# Antibody variants against 3-deoxy-D-manno-octulosonic acid transferase

Target sequence: MTDVVDSDELMRRMQRARSCAAREERTWRERHEELRSSDPEAAREAAVRTVAYETVLRVLDEVLTPGRHAGDG

Starting antibody Fv, with heavy (H:) and light (L:) chains each numbered sequentially: VH: QVQLVQSGAEVKKPGASVKVSCKAFGYIFTDYAIHWVRQAPGQGLEWVGWINDNGSLTNYAQKFQGRVTMTRDTSISTAYMELSRLRSDDTAVYYCARKPYGKDYLDIWGQGTMVTVSS VL: DIQMTQSPSSVSASVGDRVTIACRASESILNFLNWYQQRPGKAPQLLIYAADSLHSGVPSRFSGSGSGTDFTLTINSLQPEDFATYYCQQWYSLPETFGGGTKLEIK

In silico complex, binder last:
């Protein structure tokens, strides 16, 4: 009977996932900025990863704040 | 209150140099890179270059290479742009602007410094 | 260098109108596109970053859209303080480049 995750624990897991994605987005954004001046080819790859994590953050934010910003679903 | 205050207007002859200062107030100066952007009268915005948060790196637009030097003095929270061998087409308002850590935009701009180059 | 082309170069509109301004990049810049407002005699002010995200304190009548090469700034229900020049800026690669500007004038 450990298959069910209560809503508080699910929310905590989603918040940890968001924190991980935010850290990755910051890391790749900083890499893109650094590489723009030194290695334009690598900077383009870093830019793609930055946008990817930004997208993950938008999805997680939609899930994490549904009632306050979007009303009841 | 967060602001960047620039030095006053300059009138210069062709061939001279100008050094514009940009003093930061109300934030931790060493957490932000400084960009310089100019605007010739009646024209658009043109990026000149930047200096990173601690002053260890600079990058200049190709047309200014060899003529521009960007520095910063953390003890007085001030950034500088020096442009040498001035020409009449360097006449412009020169802005400093800060880049927030972890962001890809310029959020606070100085009031601008008019540099006029005329014979 | 990445060329940023704005259109139109100027537009006349009335208070209450809806205005759209276009910006095109010469190559894909993903969503690394900012919009700035510059009132006469003033420094530029950030409006929108990452193509569609409003900067803190910017009224909701401003919105941005687009990705890749084609971007749009929209101002719904123009107010008197919105008559200014608008610039797009790419942050994808150095040198950072700006569009030529769009001057929004009161009709």
């Amino acid at each position: 009977m450990t298959d069910v995750v209560d809503s508080d624990e699910l929310m905590r897991r989603m918040q940890r996932a968001r924190s991980c994605a935010a850290r990755e987005e910051r890391t790749w954004r900083e890499r893109h900025e650094e590489l723009r001046s030194s290695d334009p080819e690598a900077a383009r790859e870093a830019a793609v990863r930055t946008v990817a994590y930004e997208t993950v953050l938008r999805v997680l934010d939609e899930v994490l704040t549904p009632g306050r910003h979007a009303g009841d679903g | 209150q967060v602001q960047l205050v620039q030095s006053g207007a300059e009138v210069k002859k062709p061939g001279a140099s100008v050094k514009v200062s940009c003093k930061a107030f109300g934030y931790i100066f060493t957490d932000y890179a400084i960009h310089w952007v100019r605007q010739a009268p009646g024209q658009g915005l043109e990026w000149v270059g930047w200096i990173n948060d601690n002053g260890s790196l600079t990058n200049y637009a190709q047309k200014f290479q060899g003529r521009v030097t960007m520095t910063r003095d953390t003890s007085i929270s001030t950034a500088y742009m020096e442009l040498s061998r001035l020409r009449s087409d360097d006449t412009a308002v020169y802005y400093c602007a800060r880049k927030p850590y972890g962001k890809d935009y310029l959020d606070i701009w100085g009031q601008g410094t008019m540099v006029t180059v005329s014979s | 260098d990445i060329q940023m082309t704005q259109s139109p170069s100027s537009v006349s509109a009335s208070v209450g109108d809806r205005v759209t301004i276009a910006c095109r990049a010469s190559e894909s810049i993903l969503n690394f596109l900012n919009w700035y407002q510059q009132r006469p005699g003033k420094a530029p002010q950030l409006l929108i970053y990452a193509a569609d995200s409003l900067h803190s304190g910017v009224p909701s009548r401003f919105s941005g859209s687009g990705s890749g090469t084609d971007f749009t700034l929209t101002i719904n229900s123009l107010q008197p303080e919105d008559f200014a020049t608008y610039y797009c800026q790419q942050w994808y690669s150095l040198p950072e480049t700006f569009g030529g500007g769009t001057k929004l004038e009161i009709k």

All structures here are computed rather than measured, as is every verdict on whether a substitution strengthens binding, weakens it or leaves it alone.

## The light-chain loops and their neighbours

What does L:Asn31Thr do to the starting design?

It gives a poorer predicted binder, so the starting design remains the current lead. In CDR-L1, L:Asn31 hydrogen-bonds to the target's Glu54. Threonine can also donate a hydrogen bond, but this variant cannot be placed reliably on the target, leaving the cause of the decline unclear.

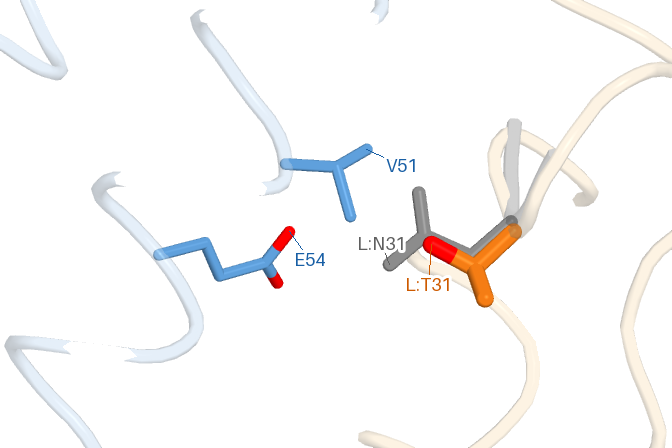
L:Asn31Thr overlaid on the starting pose near Val51 and Glu54, with the old side chain gray, the new one orange and target residues blue. Dashes in these pictures mark polar contacts in a single prediction; a bond that most other predictions lack is treated as absent in the text.

How do H:Tyr101Lys, L:Phe32Tyr and L:Tyr92Asn fare together?

The combination is a poorer predicted binder and is set aside. In the lead, H:Tyr101 packs against and hydrogen-bonds to target Glu30, while L:Phe32 rests on target His32, Ala47 and Thr50. L:Tyr92 lies against target Arg44 and Ala47, with a backbone hydrogen bond to His32. Disturbed aromatic packing may be responsible, but the new pose is uncertain and no substitution can be singled out.

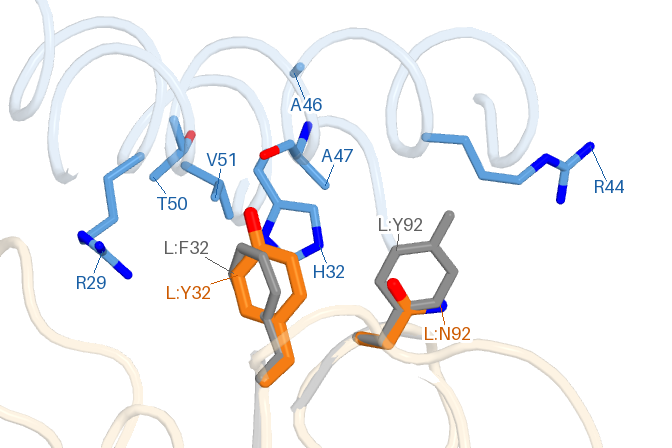
L:Phe32Tyr and L:Tyr92Asn overlaid on the lead's pose, near target His32, Arg44, Ala47 and Thr50.

What follows from L:Ser53Gln in CDR-L2?

Predicted binding is about the same, and the lead keeps its serine. L:Ser53 only grazes target Arg58, whereas the longer glutamine hydrogen-bonds to target Arg68. Such a bond may gain little over those the same groups would make with water.

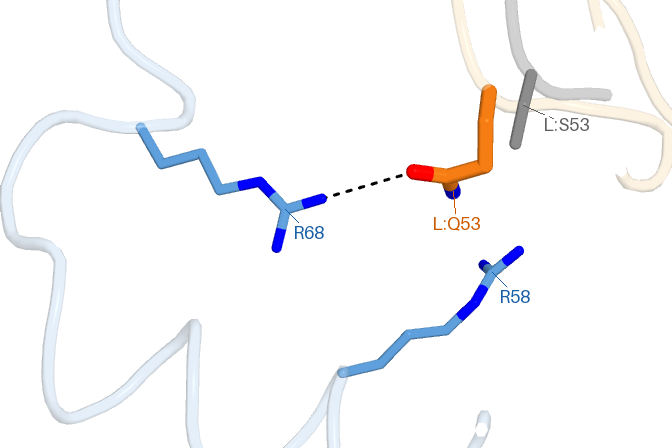
L:Ser53Gln with target Arg58 and Arg68.

How does L:Trp91Ser in CDR-L3 compare?

This variant is a far better predicted binder and becomes the current lead. Tryptophan hydrogen-bonds to target Glu33, lies against target Arg36 and makes a backbone hydrogen bond to that arginine. Serine keeps only the backbone bond.

Around it, H:Trp50 now packs against Glu33, L:Glu96 packs against Arg36, and H:Asp104 no longer sits near the like charge of Glu33, although H:Lys99 comes close to the positive Arg36. The likely reading is that the bulky tryptophan, despite its own contacts, keeps neighbouring loops from settling onto the target.

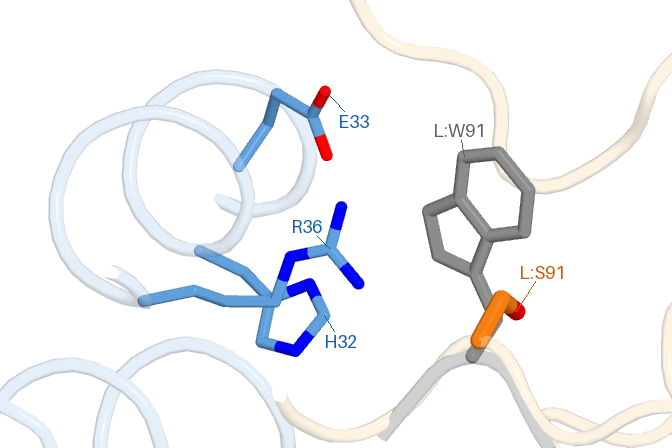
L:Trp91Ser with target His32, Glu33 and Arg36.

## Around the target's arginines

What is the effect of reversing a CDR-H3 charge with H:Lys103Glu?

The result is a far poorer predicted binder, and lysine stays. H:Lys103 merely brushes target Arg29, and the variant has no dependable pose, so the contacts do not explain the loss. An acid placed beside H:Asp104 might upset the loop's shape or charge balance.

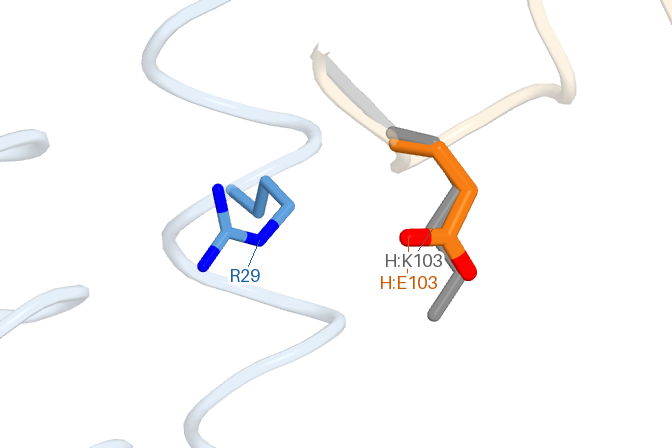
H:Lys103Glu overlaid on the lead's pose, with target Arg29.

What happens when H:Tyr101His, L:Leu30Gly and L:Glu96Ala are combined?

They make a far poorer predicted binder, and none is kept. In the lead, H:Tyr101 rests on target Glu30 and hydrogen-bonds to Glu34. L:Leu30 covers target Ala47, Val48 and Val51, and L:Glu96 packs and forms a salt bridge with target Arg36. Glycine and alanine cannot supply that hydrophobic cover or charge, a plausible cause, though the pose is unresolved and the individual effects are unknown.

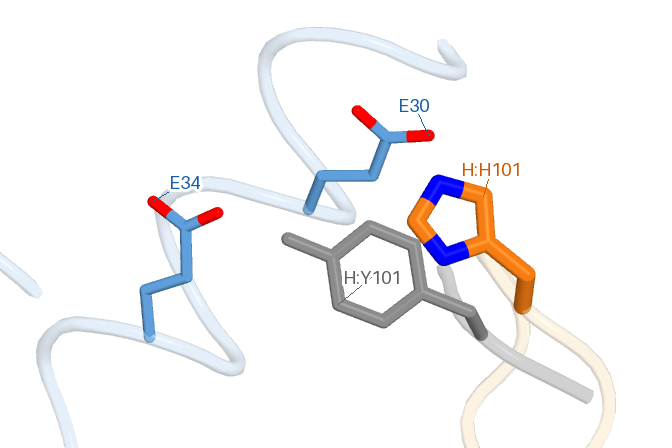
H:Tyr101His overlaid on the lead's pose, with target Glu30 and Glu34.

What comes of L:Asp52Trp in CDR-L2?

A better predicted binder emerges and takes over as the current lead, retaining L:Ser91. The aspartate's salt bridge with target Arg58 gives way to tryptophan packing against the same residue. Arginine offers a flat charged group and an aliphatic stalk, both of which may suit an aromatic ring.

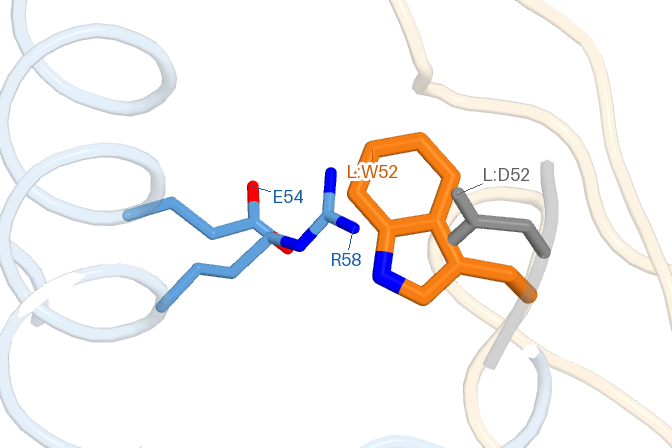
L:Asp52Trp with target Glu54 and Arg58.

What comes of H:Asp104Leu in CDR-H3?

With leucine, the antibody is a far poorer predicted binder, so aspartate remains. H:Asp104 forms a salt bridge with target Arg29, and the variant finds no trustworthy placement. Leucine is similarly branched but uncharged, which suggests that the charge pairing matters here.

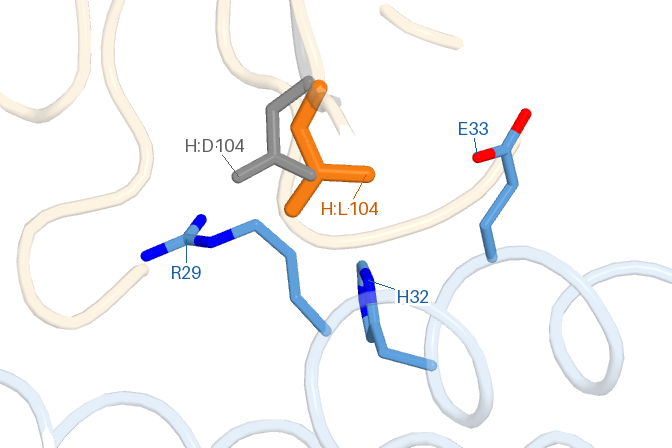
H:Asp104Leu overlaid on the lead's pose, with target Arg29, His32 and Glu33.

How does the lead respond to L:Ser91Thr?

It is neither a better nor a poorer predicted binder, and the substitution is not adopted. Both residues make the backbone hydrogen bond to target Arg36, while H:Tyr101 switches its hydrogen bond from target Glu34 to Glu30. There appears to be room for threonine's extra methyl group.

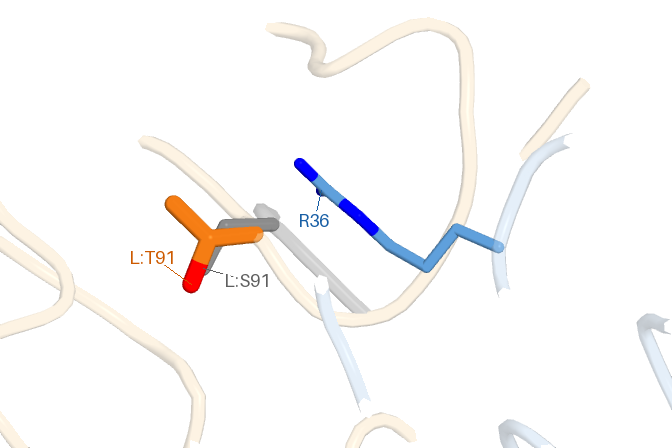
L:Ser91Thr with target Arg36.

## CDR-L1 and the surrounding loops

Where do L:Asn31Thr, L:Trp52Thr and L:Ser91Thr together leave the design?

It is a better predicted binder, and all three threonines pass into the current lead. L:Thr31 preserves the hydrogen bond to target Glu54, and L:Thr91 the backbone bond to target Arg36. L:Thr52 gives up the packing on target Arg58 and has no lasting contact, while H:Tyr101 loses its bond to target Glu34.

These contacts do not account for the gain. Alone, in earlier backgrounds, L:Asn31Thr is unfavourable and L:Ser91Thr neutral, but L:Trp52Thr is never isolated, so the credit belongs to the set.

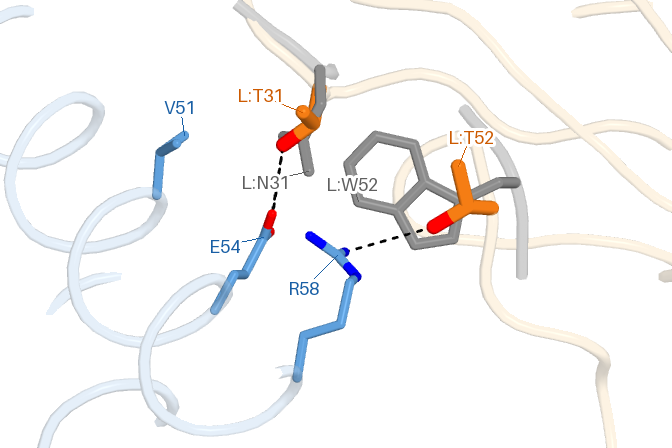
L:Asn31Thr and L:Trp52Thr with target Val51, Glu54 and Arg58.

What is the joint effect of H:Asp104Trp, L:Phe32Tyr and L:Tyr92Gln?

This is a far poorer predicted binder, and the lead stands. Tryptophan cannot reproduce the salt bridge from H:Asp104 to target Arg29. Tyrosine adds a hydroxyl where L:Phe32 meets target His32, Ala47 and Thr50, and glutamine removes the ring of L:Tyr92, which rests on Ala47. Any of these could contribute, and no reliable pose helps to separate them.

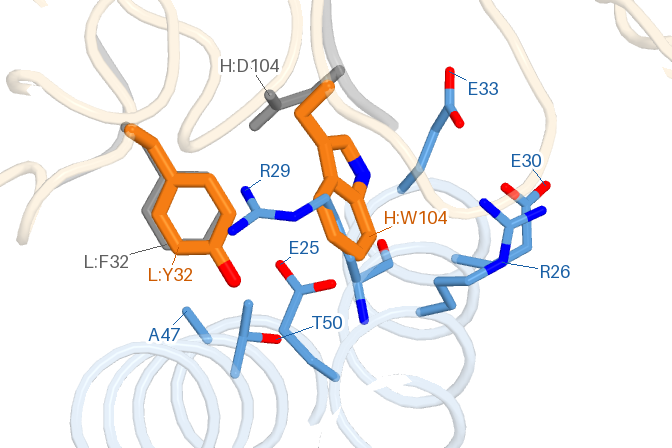
L:Phe32Tyr and H:Asp104Trp overlaid on the lead's pose, near target Arg29, Glu33, Ala47 and Thr50.

How does L:Phe32Met perform alone?

Methionine yields a far poorer predicted binder and is dropped. It touches the same target residues as phenylalanine, namely His32, Ala47 and Thr50. Target Arg58 even gains a backbone hydrogen bond with L:Ala50 and a hydrogen bond with L:Ser53. Nothing in these contacts explains the decline, though a rigid, flat ring may fill the site better than a flexible chain.

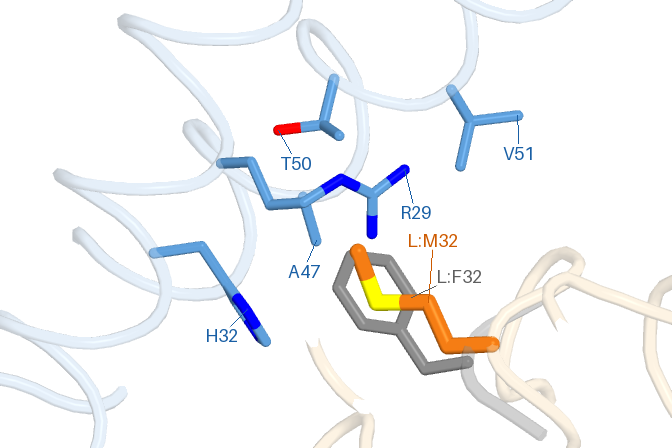
L:Phe32Met with target His32, Ala47 and Thr50.

## CDR-H3 and the target's glutamates

What does H:Gly102Pro do?

It makes the antibody a poorer predicted binder, so glycine is retained. H:Gly102 has a backbone hydrogen bond to target Glu30, which proline trades for packing against target Arg26 and Glu30. Proline lacks a backbone NH and restricts loop geometry, and either feature could outweigh the added packing.

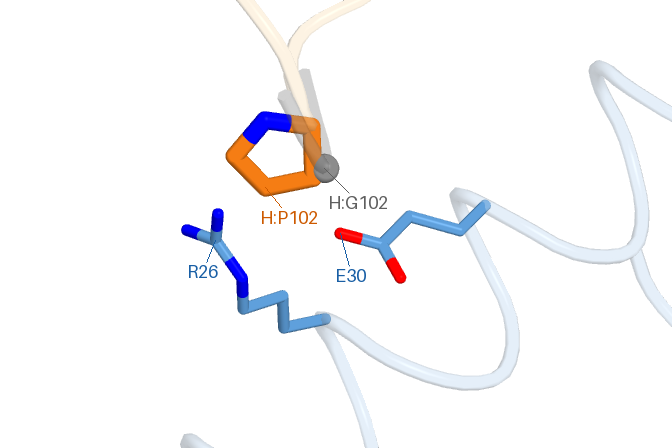
H:Gly102Pro with target Arg26 and Glu30.

How does H:Lys99Asn turn out?

The variant is a far poorer predicted binder and goes no further. In the lead, H:Lys99 forms salt bridges with target Glu30 and Glu33 and lies along Glu33. The new pose is uncertain, but asparagine probably lacks both the reach and the charge that this acidic patch favours.

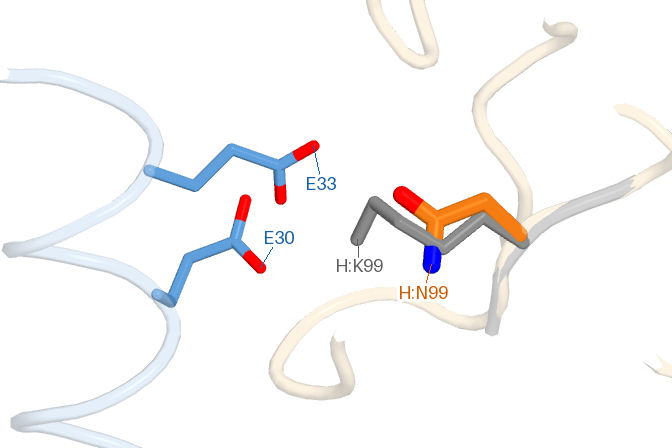
H:Lys99Asn overlaid on the lead's pose, with target Glu30 and Glu33.

## The light chain along the target's helices

What results from L:Tyr92Asp in CDR-L3?

Aspartate makes a far poorer predicted binder, leaving the lead unchanged. L:Tyr92 packs against target Ala47 and has a backbone hydrogen bond to target His32. No convincing pose is found for the variant, but a short, charged side chain seems ill suited to covering a nonpolar alanine.

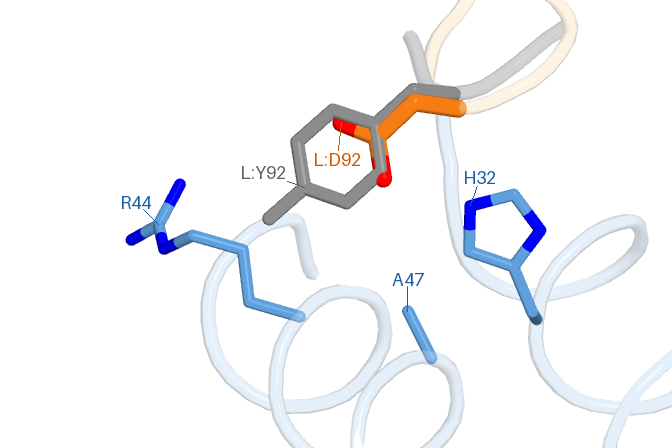
L:Tyr92Asp overlaid on the lead's pose, with target His32, Arg44 and Ala47.

How does L:Thr31His in CDR-L1 measure up?

It is a far poorer predicted binder, and threonine stays. Histidine keeps the hydrogen bond to target Glu54 and adds packing against Val51 and Glu54, yet H:Trp50 loses its contact with target Glu33. The larger residue may shift the antibody enough to spoil the fit elsewhere.

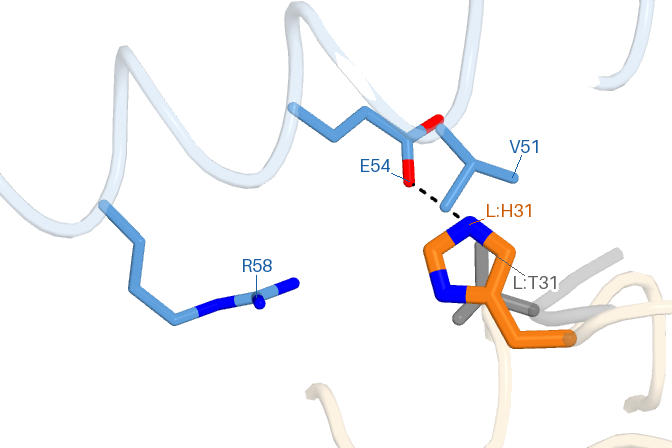
L:Thr31His with target Val51, Glu54 and Arg58.

What do H:Lys99Ser, L:Thr91Ser and L:Leu94Phe do as a group?

Together they produce a far poorer predicted binder and are discarded. H:Ser99 has no stable contact in place of the salt bridges to target Glu30 and Glu33. L:Ser91 keeps the backbone bond to target Arg36, and L:Phe94, like leucine, covers Arg36 and Ser37.

Nearby, H:Trp50 moves from target Glu33 to Ser37, L:Glu96 loses its packing on Arg36, and H:Tyr101 gains packing and a hydrogen bond at target Glu34. The missing lysine is a reasonable suspect given H:Lys99Asn, but this variant does not isolate it.

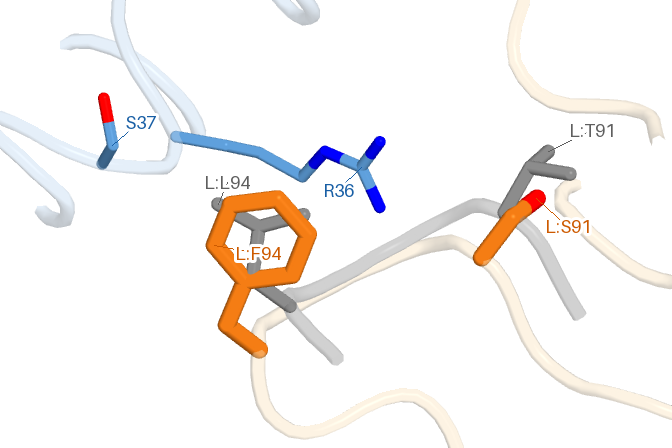
L:Leu94Phe and L:Thr91Ser with target Arg36 and Ser37.

How does a variant carrying L:Thr52Ser, L:His55Gln and L:Leu94Phe compare?

As a poorer predicted binder, it does not replace the lead. L:Ser52 skims target Arg58 where threonine has no lasting contact, and neither L:His55 nor L:Gln55 steadily engages the target. L:Phe94 keeps leucine's packing on target Arg36 and Ser37, and H:Trp50 gains a hydrogen bond to target Glu33. These modest shifts leave the decline unexplained.

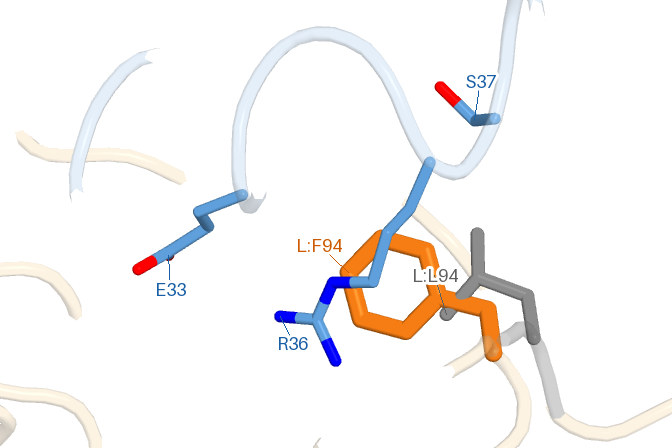
L:Leu94Phe with target Glu33, Arg36 and Ser37.

## The whole interface

The best design overall: VH: QVQLVQSGAEVKKPGASVKVSCKAFGYIFTDYAIHWVRQAPGQGLEWVGWINDNGSLTNYAQKFQGRVTMTRDTSISTAYMELSRLRSDDTAVYYCARKPYGKDYLDIWGQGTMVTVSS VL: DIQMTQSPSSVSASVGDRVTIACRASESILTFLNWYQQRPGKAPQLLIYAATSLHSGVPSRFSGSGSGTDFTLTINSLQPEDFATYYCQQTYSLPETFGGGTKLEIK

It differs from the start by L:Asn31Thr, L:Asp52Thr and L:Trp91Thr and is a far better predicted binder, with an interface modelled at moderate confidence.

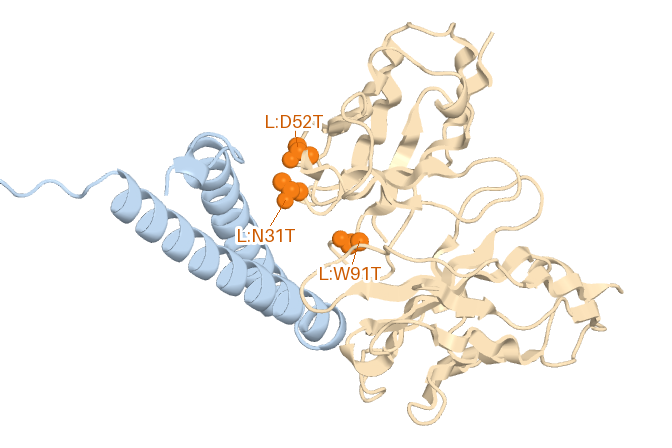
The final complex, with the target pale blue, the binder pale orange and side chains that differ from the start as orange spheres.

Along the target's charged helix, the predictions favour complementary charges: H:Lys99 for Glu30 and Glu33, H:Asp104 for Arg29, and L:Glu96 for Arg36. H:Trp50, H:Tyr101 and L:Leu94 add packing, and H:Gly102 offers its backbone to Glu30.

Around target Ala47, they favour the aromatic rings of L:Phe32 and L:Tyr92 beside hydrophobic L:Leu30, with a compact hydrogen-bond donor at L:31 for target Glu54. L:91 does best with a small serine or threonine, and L:52 need not pair with target Arg58. The roles of H:Trp50, H:Tyr101, L:Leu30, L:Leu94 and L:Glu96 are less certain, since none is substituted alone.

The predictions argue against bulk at L:91 or L:31, loss of charge at H:99 or H:104, loss of the ring at L:32 or L:92, proline at H:102 and glutamate at H:103. Overall, they favour matched charges and side chains sized to their sites over simply adding contacts.